# Reshaping a nanobody against a ribosomal subunit interface protein

The target was a ribosomal subunit interface protein from Pseudobdellovibrionaceae, possibly just one domain of it. The site comprised its N-terminal loop, the following strand and a helix with several glutamates. The binder was a 124-residue nanobody.

Target sequence: MIGATEGVSMDKLQIIWGDLERTEAIESHIFERAEKILSFSPKATNLVVNLKTINNTASAGVNTFAVNVELRLPNHQDVRAEKTGEDVYRLMTDAQHAILTQVKSKKEQHLI

Starting nanobody: QVQLVESGGGLVQAGGSLKVSCAASGRISRFYMMAWFRQAPGKEREFVSGIRWSGLTEYADSVKGRFTISRDNTKNTVSLQMDSLKPEDTAVYYCAAMKLYYKDTSDPSNYDYWGQGTQVTVSS

Folding the sequences together gives this model.
Amino acid sequence: MIGATEGVSMDKLQIIWGDLERTEAIESHIFERAEKILSFSPKATNLVVNLKTINNTASAGVNTFAVNVELRLPNHQDVRAEKTGEDVYRLMTDAQHAILTQVKSKKEQHLI
Amino acid sequence: QVQLVESGGGLVQAGGSLKVSCAASGRISRFYMMAWFRQAPGKEREFVSGIRWSGLTEYADSVKGRFTISRDNTKNTVSLQMDSLKPEDTAVYYCAAMKLYYKDTSDPSNYDYWGQGTQVTVSS
């Protein structure tokens, strides 16, 4: 309902890049995934996407990333997902799915 | 769809200031980017300034330090304050919106919605 006719407000989205270099490709991927999350969560006050590189000196030459997504909802109904792996695009997609699964469950329980 | 309407253009002497505004018929916070382009007679439309959903701003090199873009998400307006105007700033100024990032934010073909423009004339 919200988002279909007027578009979803995206000013609730905050991206924390950590030590990852900001690129327009990663940014736009996150923006699209976040739009989907917010479209199902009209009461959300914030959506924070935190990006990190996990550097393991024993595995030099292979970078692991962490994507942490936090959706702030009223009445202590916040939801979170953290994904780690080598492909930040896939991690954000997986985090989106995990967040949406939690949001759907809370809606079915009338918590949100 | 979304309608964009520019206002505030006019005639100003070199060294002067002018503010142009863009009113949107809908929520501008849904857009990845809002931008100003300009087109002088016989020239291609060129990027002037933009503001992303995050508040991050961009400026063409020719206007850095002289122009300031701002946005009011509650009024659905984007404004461009133009100081230290030069005759070469004379152009029709267009407001544009990019719903989702495609690529190159300076390429007018990547913008989904356009206003009809407002004339800015800087006399020497």

All structures and binding outcomes here came from computer prediction, and nothing was measured in an assay. Numbering runs sequentially along each chain, without an antibody scheme. Every replacement was in the nanobody, and each mutant was built on and compared with the best design so far, called the working design.

## 1. Serine 29 to glutamine

Ser29, in CDR1, hydrogen-bonded to and rested against the target's Ser9, while its backbone paired with target Met10. The model estimated that glutamine diminished binding. No reliable pose emerged, perhaps because the longer side chain could not fit where the backbones met. Serine stayed.

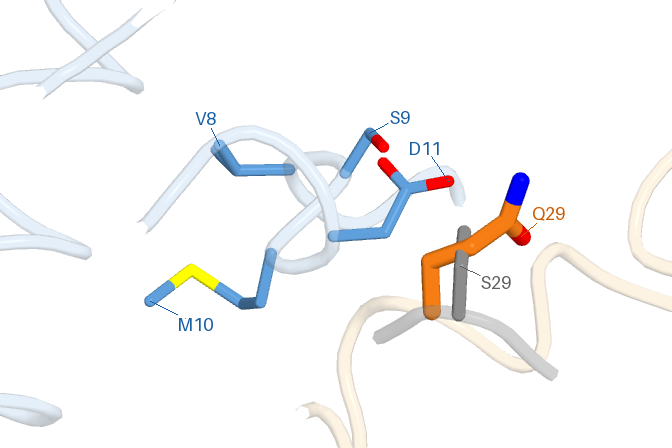
Serine 29 to glutamine near target Ser9 and Met10, with the old side chain gray, the new one orange and target residues blue, as in all close-ups. Dashes in these pictures mark polar contacts in a single prediction; the text counts only contacts that most of the models share.

## 2. Arginine 30 to lysine

Arg30, in CDR1, lay against the target's Glu6 and Gly7 and hydrogen-bonded to the Glu6 backbone. With lysine, predicted binding went down. The complex could not be placed confidently, suggesting that positive charge alone was no substitute for arginine, which stayed.

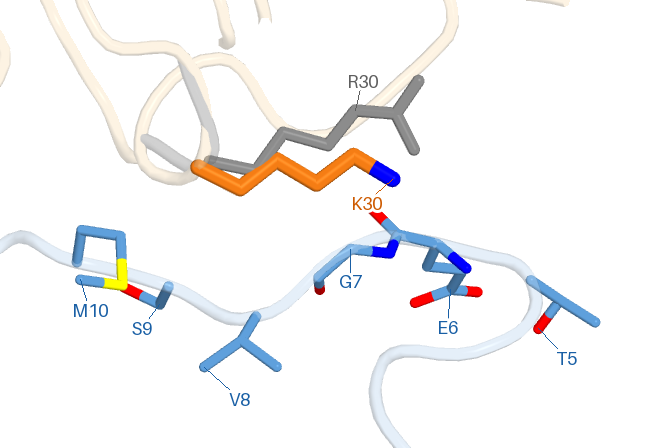
Arginine 30 to lysine, overlaid on the earlier pose near target Glu6 and Gly7.

## 3. Arginine 30 to histidine

The same arginine, with its contacts to target Glu6 and Gly7, became a short, polar ring. Once histidine was in the sequence, expected affinity was lower. The pose was again uncertain, possibly because histidine could not reach the backbone as arginine had. It was dropped.

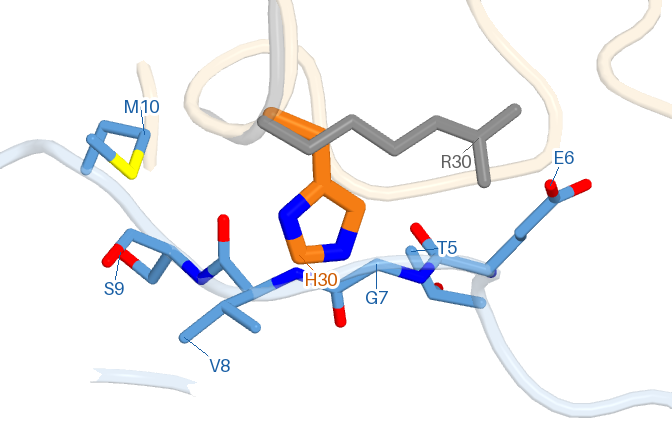
Arginine 30 to histidine beside target Glu6 and Gly7.

## 4. Arginine 52 to tyrosine

Arg52, in CDR2, leaned on the target's Glu24 and formed salt bridges with Glu24 and Glu27. As a result of the replacement, computed affinity increased greatly.

Tyr52 gave up both bridges and hydrogen-bonded to Glu24. Elsewhere, the nanobody's Leu56 met target Arg22, and its Asn73 hydrogen-bonded to target Asp11. Exposed salt bridges compete with water and can be worth little, so a neutral ring may have seated the loop better. This became the working design.

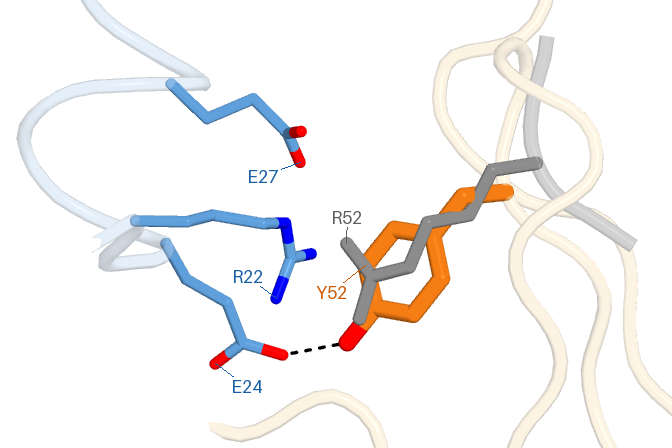
Arginine 52 to tyrosine among target Arg22, Glu24 and Glu27.

## 5. Tyrosine 52 to isoleucine

Tyr52 had been hydrogen-bonding to target Glu24. The prediction was that isoleucine would severely compromise binding. It only grazed target Arg22 and Glu27, implying that being uncharged was insufficient without tyrosine's reach or hydroxyl. Tyrosine stayed.

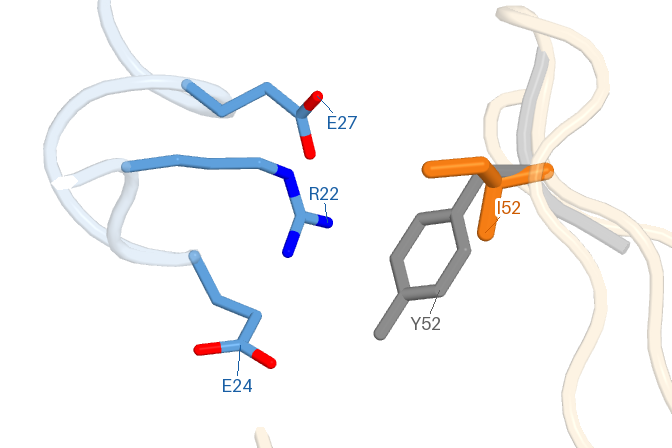
Tyrosine 52 to isoleucine near target Arg22, Glu24 and Glu27.

## 6. Tryptophan 53 to phenylalanine

Trp53, in CDR2, sat between strand and helix, touching the target's Leu13, Ile15, Glu27 and Phe31. This replacement amounted to an upgrade in predicted binding.

Phe53 kept all those partners except Ile15. The nanobody's Ser29 also reached target Asp11, and Tyr52 settled against target Arg22. The smaller ring probably let its neighbors approach more closely. Phenylalanine joined the working design.

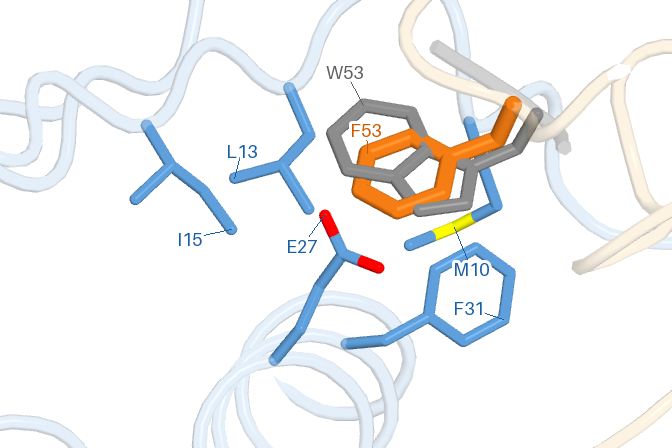
Tryptophan 53 to phenylalanine among target Leu13, Ile15, Glu27 and Phe31.

## 7. Tyrosine 52 to arginine

Tyr52 now touched target Arg22 as well as bonding to Glu24. The model estimated that restoring arginine sharply diminished binding.

The salt bridges to Glu24 and Glu27 returned and Phe53 reached target Ile15, but position 52 left Arg22, and Ser29 no longer rested on target Ser9. A positive charge near Arg22 may have been unwelcome. Tyrosine stayed.

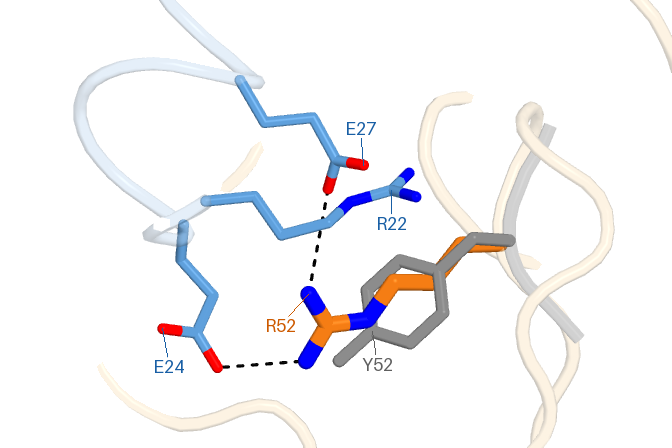
Tyrosine 52 to arginine beside target Arg22, Glu24 and Glu27.

## 8. Arginine 30 to isoleucine, lysine 99 to arginine and leucine 100 to arginine

Arg30 still contacted target Glu6 and Gly7. In CDR3, Lys99 brushed target Phe31 and Glu35, and Leu100 lay against Phe31 and Glu32. With all three replacements, predicted binding went up.

Ile30 touched only Gly7, and the nanobody's Arg27 stopped resting on target Ser9. Both new arginines formed salt bridges with Glu35, and Arg100 kept the Glu32 contact. Better charge matching was a plausible explanation, though no single replacement could be credited. All three entered the working design.

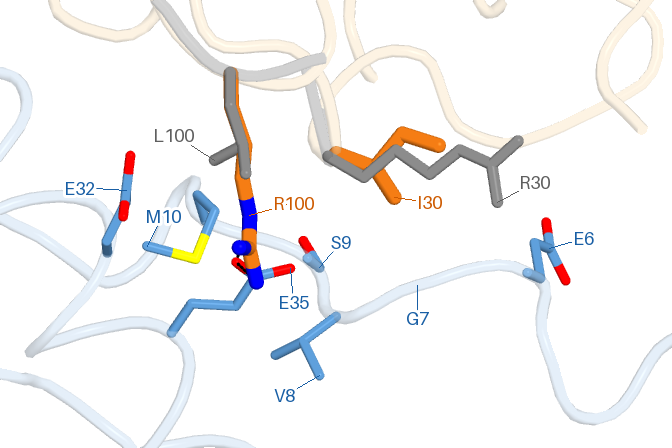
Arginine 30 to isoleucine and leucine 100 to arginine, with target Glu6, Gly7, Glu32 and Glu35.

## 9. Isoleucine 30 to phenylalanine

Ile30 touched just Gly7 on the target. With phenylalanine in place, expected affinity was lower. The ring spread over Gly7, Val8 and Ser9, so lost contact did not explain the decline. Isoleucine stayed.

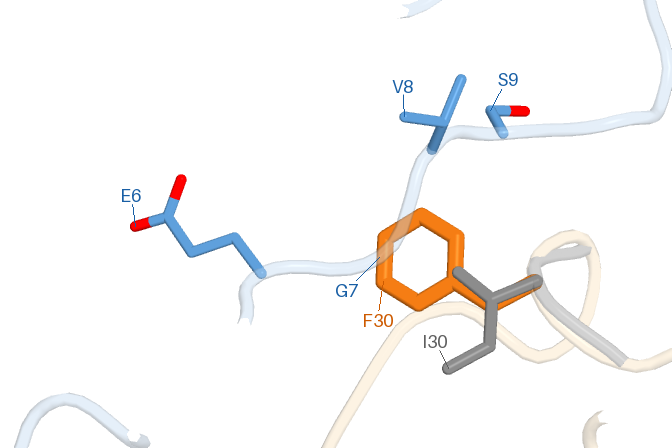
Isoleucine 30 to phenylalanine along target Gly7, Val8 and Ser9.

## 10. Tyrosine 52 to arginine

In the updated working design, Tyr52 lay against target Arg22 and Glu24 and hydrogen-bonded to the latter. As a result of the replacement, computed affinity decreased steeply.

Arg52 again bridged Glu24 and Glu27, while Phe53 reached target Ile15 and Ser54 hydrogen-bonded to Glu27. However, Ser29 lost its packing with target Ser9, as did Arg100 with target Glu32. Arginine seemed to secure its own partners at the expense of the wider fit, and it was discarded.

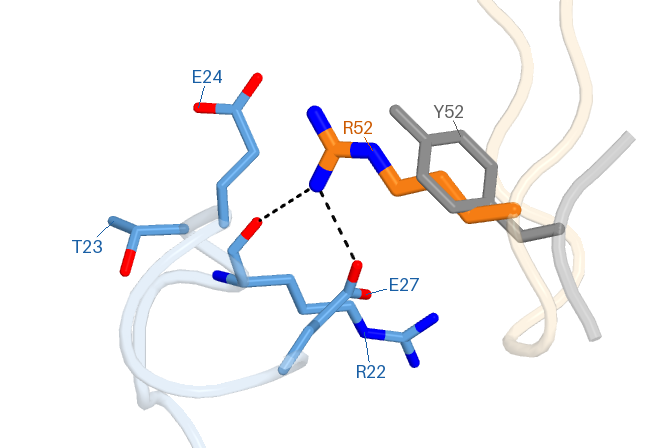
Tyrosine 52 to arginine near target Arg22, Thr23, Glu24 and Glu27.

## 11. Arginine 99 to serine

Arg99 formed a salt bridge with target Glu35. Serine, the prediction indicated, would badly compromise binding. No dependable pose was found, probably because serine had neither the charge nor the length for that pairing. Arginine stayed.

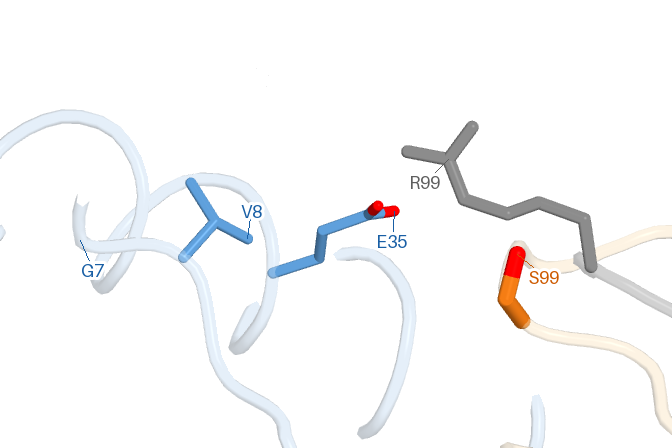
Arginine 99 to serine, with target Gly7, Val8 and Glu35.

## 12. Tyrosine 32 to asparagine, phenylalanine 53 to leucine and tyrosine 101 to aspartate

Tyr32, in CDR1, hydrogen-bonded to target Glu27 and covered Glu27, Ser28 and Phe31. Phe53 touched target Leu13, Glu27 and Phe31, while Tyr101, in CDR3, rested on Glu24 and Ser28. The set was a major downgrade in predicted binding.

The model gave no trustworthy pose. Losing three rings and adding an acid near target Glu24 could each have hurt, but their effects were inseparable. None was kept.

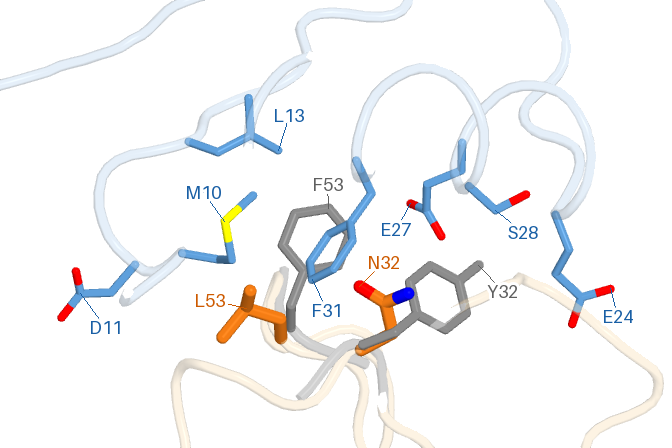
Phenylalanine 53 to leucine and tyrosine 32 to asparagine, overlaid on the earlier pose near target Leu13, Glu27 and Phe31.

## 13. Isoleucine 30 to threonine

Ile30's sole partner was still target Gly7. The model estimated that threonine left binding about the same. Thr30 touched Gly7 and Val8. Both side chains are compact and beta-branched, so shape may have mattered more than polarity. The working design kept isoleucine.

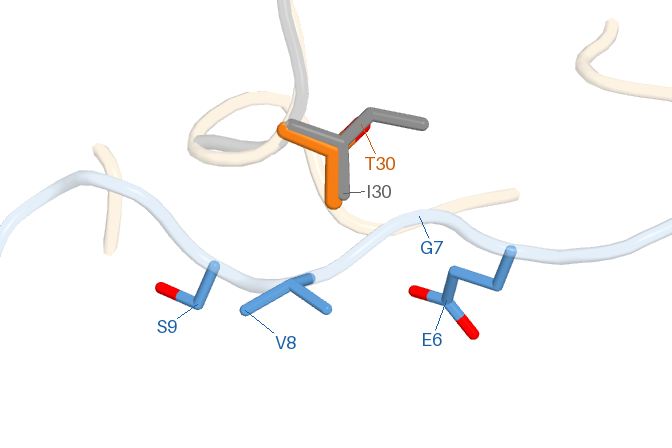
Isoleucine 30 to threonine beside target Gly7 and Val8.

## 14. Phenylalanine 53 to tyrosine, leucine 56 to methionine and tyrosine 101 to glutamine

Phe53 contacted target Leu13, Glu27 and Phe31. Leu56, in CDR2, leaned on target Arg22, and Tyr101 on Glu24 and Ser28. With these replacements, predicted binding went down a long way.

Tyr53 touched Met10, Leu13 and Phe31 and hydrogen-bonded to Glu27, but Met56 only skimmed Arg22 and Gln101 had no stable partner. Tyr52 lost its hold on Glu24, and the nanobody's Glu58 moved away from that like charge. New hydrogen bonds from Arg27 to target Ser9 and Asn73 to target Asp11 apparently could not offset the loosening around Glu24. No one replacement could be blamed, and all were dropped.

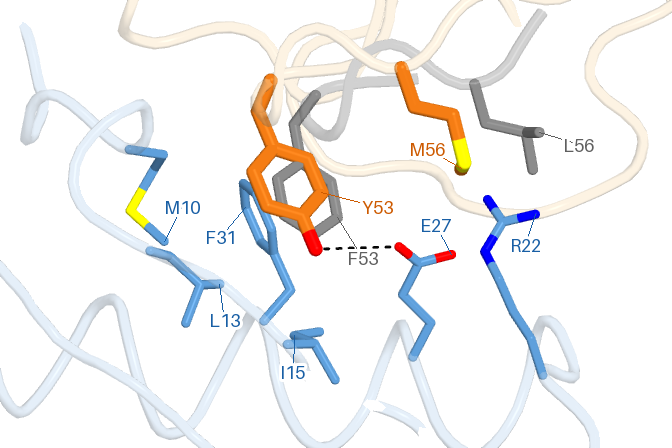
Phenylalanine 53 to tyrosine and leucine 56 to methionine, with target Met10, Leu13, Arg22, Glu27 and Phe31.

## 15. Tyrosine 52 to glutamate

Tyr52 spanned target Arg22 and Glu24. Once glutamate took its place, expected affinity was much lower. The pose was unresolved, and repulsion from target Glu24 and Glu27 likely outweighed any attraction to Arg22. Tyrosine stayed.

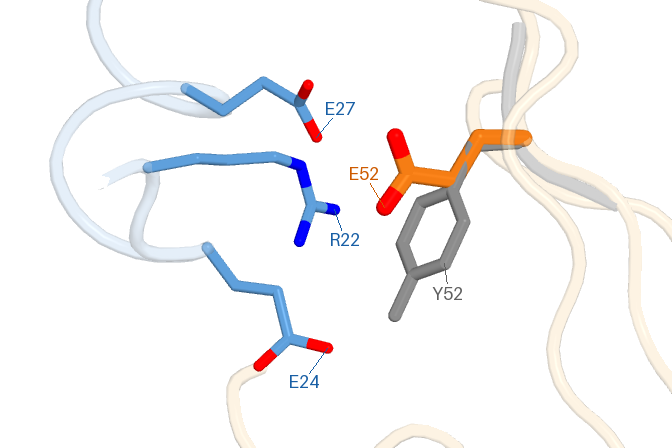
Tyrosine 52 to glutamate, overlaid on the earlier pose near target Arg22, Glu24 and Glu27.

## 16. Arginine 99 to glutamate

Arg99 was paired with target Glu35. As a result of the charge reversal, computed affinity fell sharply. No convincing pose remained, presumably because two acids would now face each other. Arginine stayed.

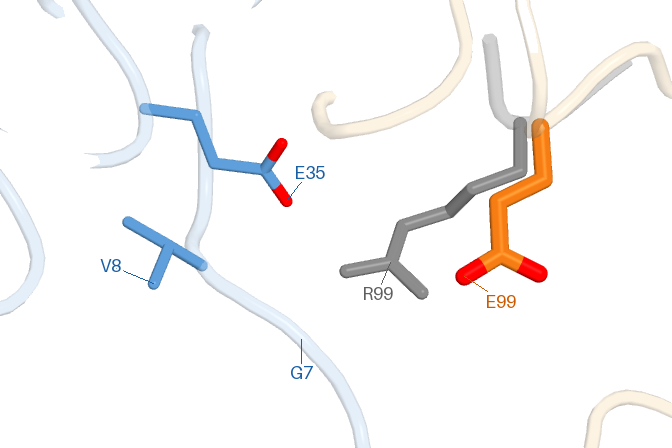
Arginine 99 to glutamate, overlaid on the earlier pose with target Gly7, Val8 and Glu35.

## 17. Phenylalanine 53 to isoleucine, leucine 56 to isoleucine and arginine 100 to glutamate

Phe53 lay against target Leu13, Glu27 and Phe31, and Leu56 against Arg22. Arg100 touched target Glu32 and bridged to Glu35. Together, these replacements were predicted to compromise binding heavily.

The complex could not be modelled with confidence. An acid beside two glutamates and the missing ring were both suspects, but neither was isolated. The set was discarded.

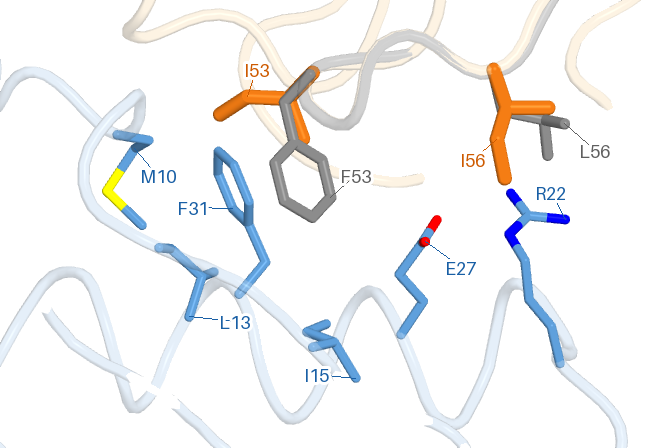
Phenylalanine 53 to isoleucine and leucine 56 to isoleucine, overlaid on the earlier pose near target Leu13, Arg22 and Phe31.

## 18. Phenylalanine 53 to alanine

Phe53 occupied the space between target Leu13, Glu27 and Phe31. Alanine was a large downgrade in predicted binding. There was no settled pose, probably because a methyl group left this largely hydrophobic patch unfilled. Phenylalanine stayed.

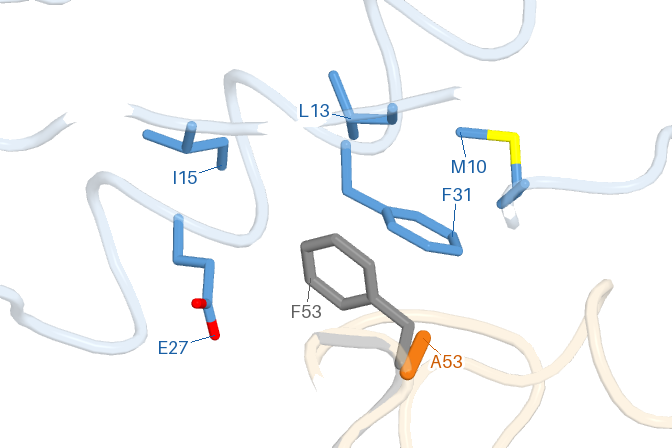
Phenylalanine 53 to alanine, overlaid on the earlier pose near target Leu13, Glu27 and Phe31.

## What this target wanted from a binder

The best design was mutant 8, which carried Ile30, Tyr52, Phe53, Arg99 and Arg100. It had a confidently modelled interface and was predicted to bind far better than the starting nanobody.

Final nanobody: QVQLVESGGGLVQAGGSLKVSCAASGRISIFYMMAWFRQAPGKEREFVSGIYFSGLTEYADSVKGRFTISRDNTKNTVSLQMDSLKPEDTAVYYCAAMRRYYKDTSDPSNYDYWGQGTQVTVSS

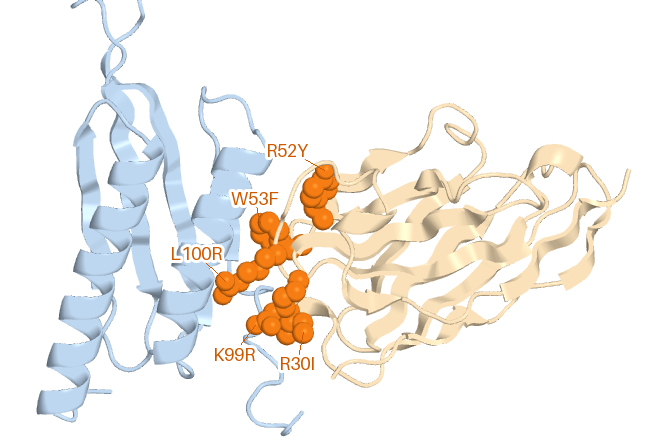
The final complex, with the target pale blue, the nanobody pale orange and side chains differing from the start as orange spheres.

The predictions favored an aromatic center: Tyr52 across the target's Arg22 and Glu24, and Phe53 against its Leu13 and Phe31. The nanobody's Tyr32 and Tyr101 lined the helix and Leu56 met target Arg22, although these three were only replaced in groups. Toward target Glu32 and Glu35, the predictions favored long, positive side chains, with clearer evidence for Arg99 than for Arg100. Along the N-terminal loop, they preferred serine to glutamine at nanobody position 29, and compact isoleucine or threonine to phenylalanine at 30.

They argued against acids facing the helix glutamates, serine at 99, and either alanine or the bulkier tryptophan at 53. They also warned against answering every target glutamate with a positive charge: at position 52, tyrosine consistently beat arginine despite arginine's salt bridges.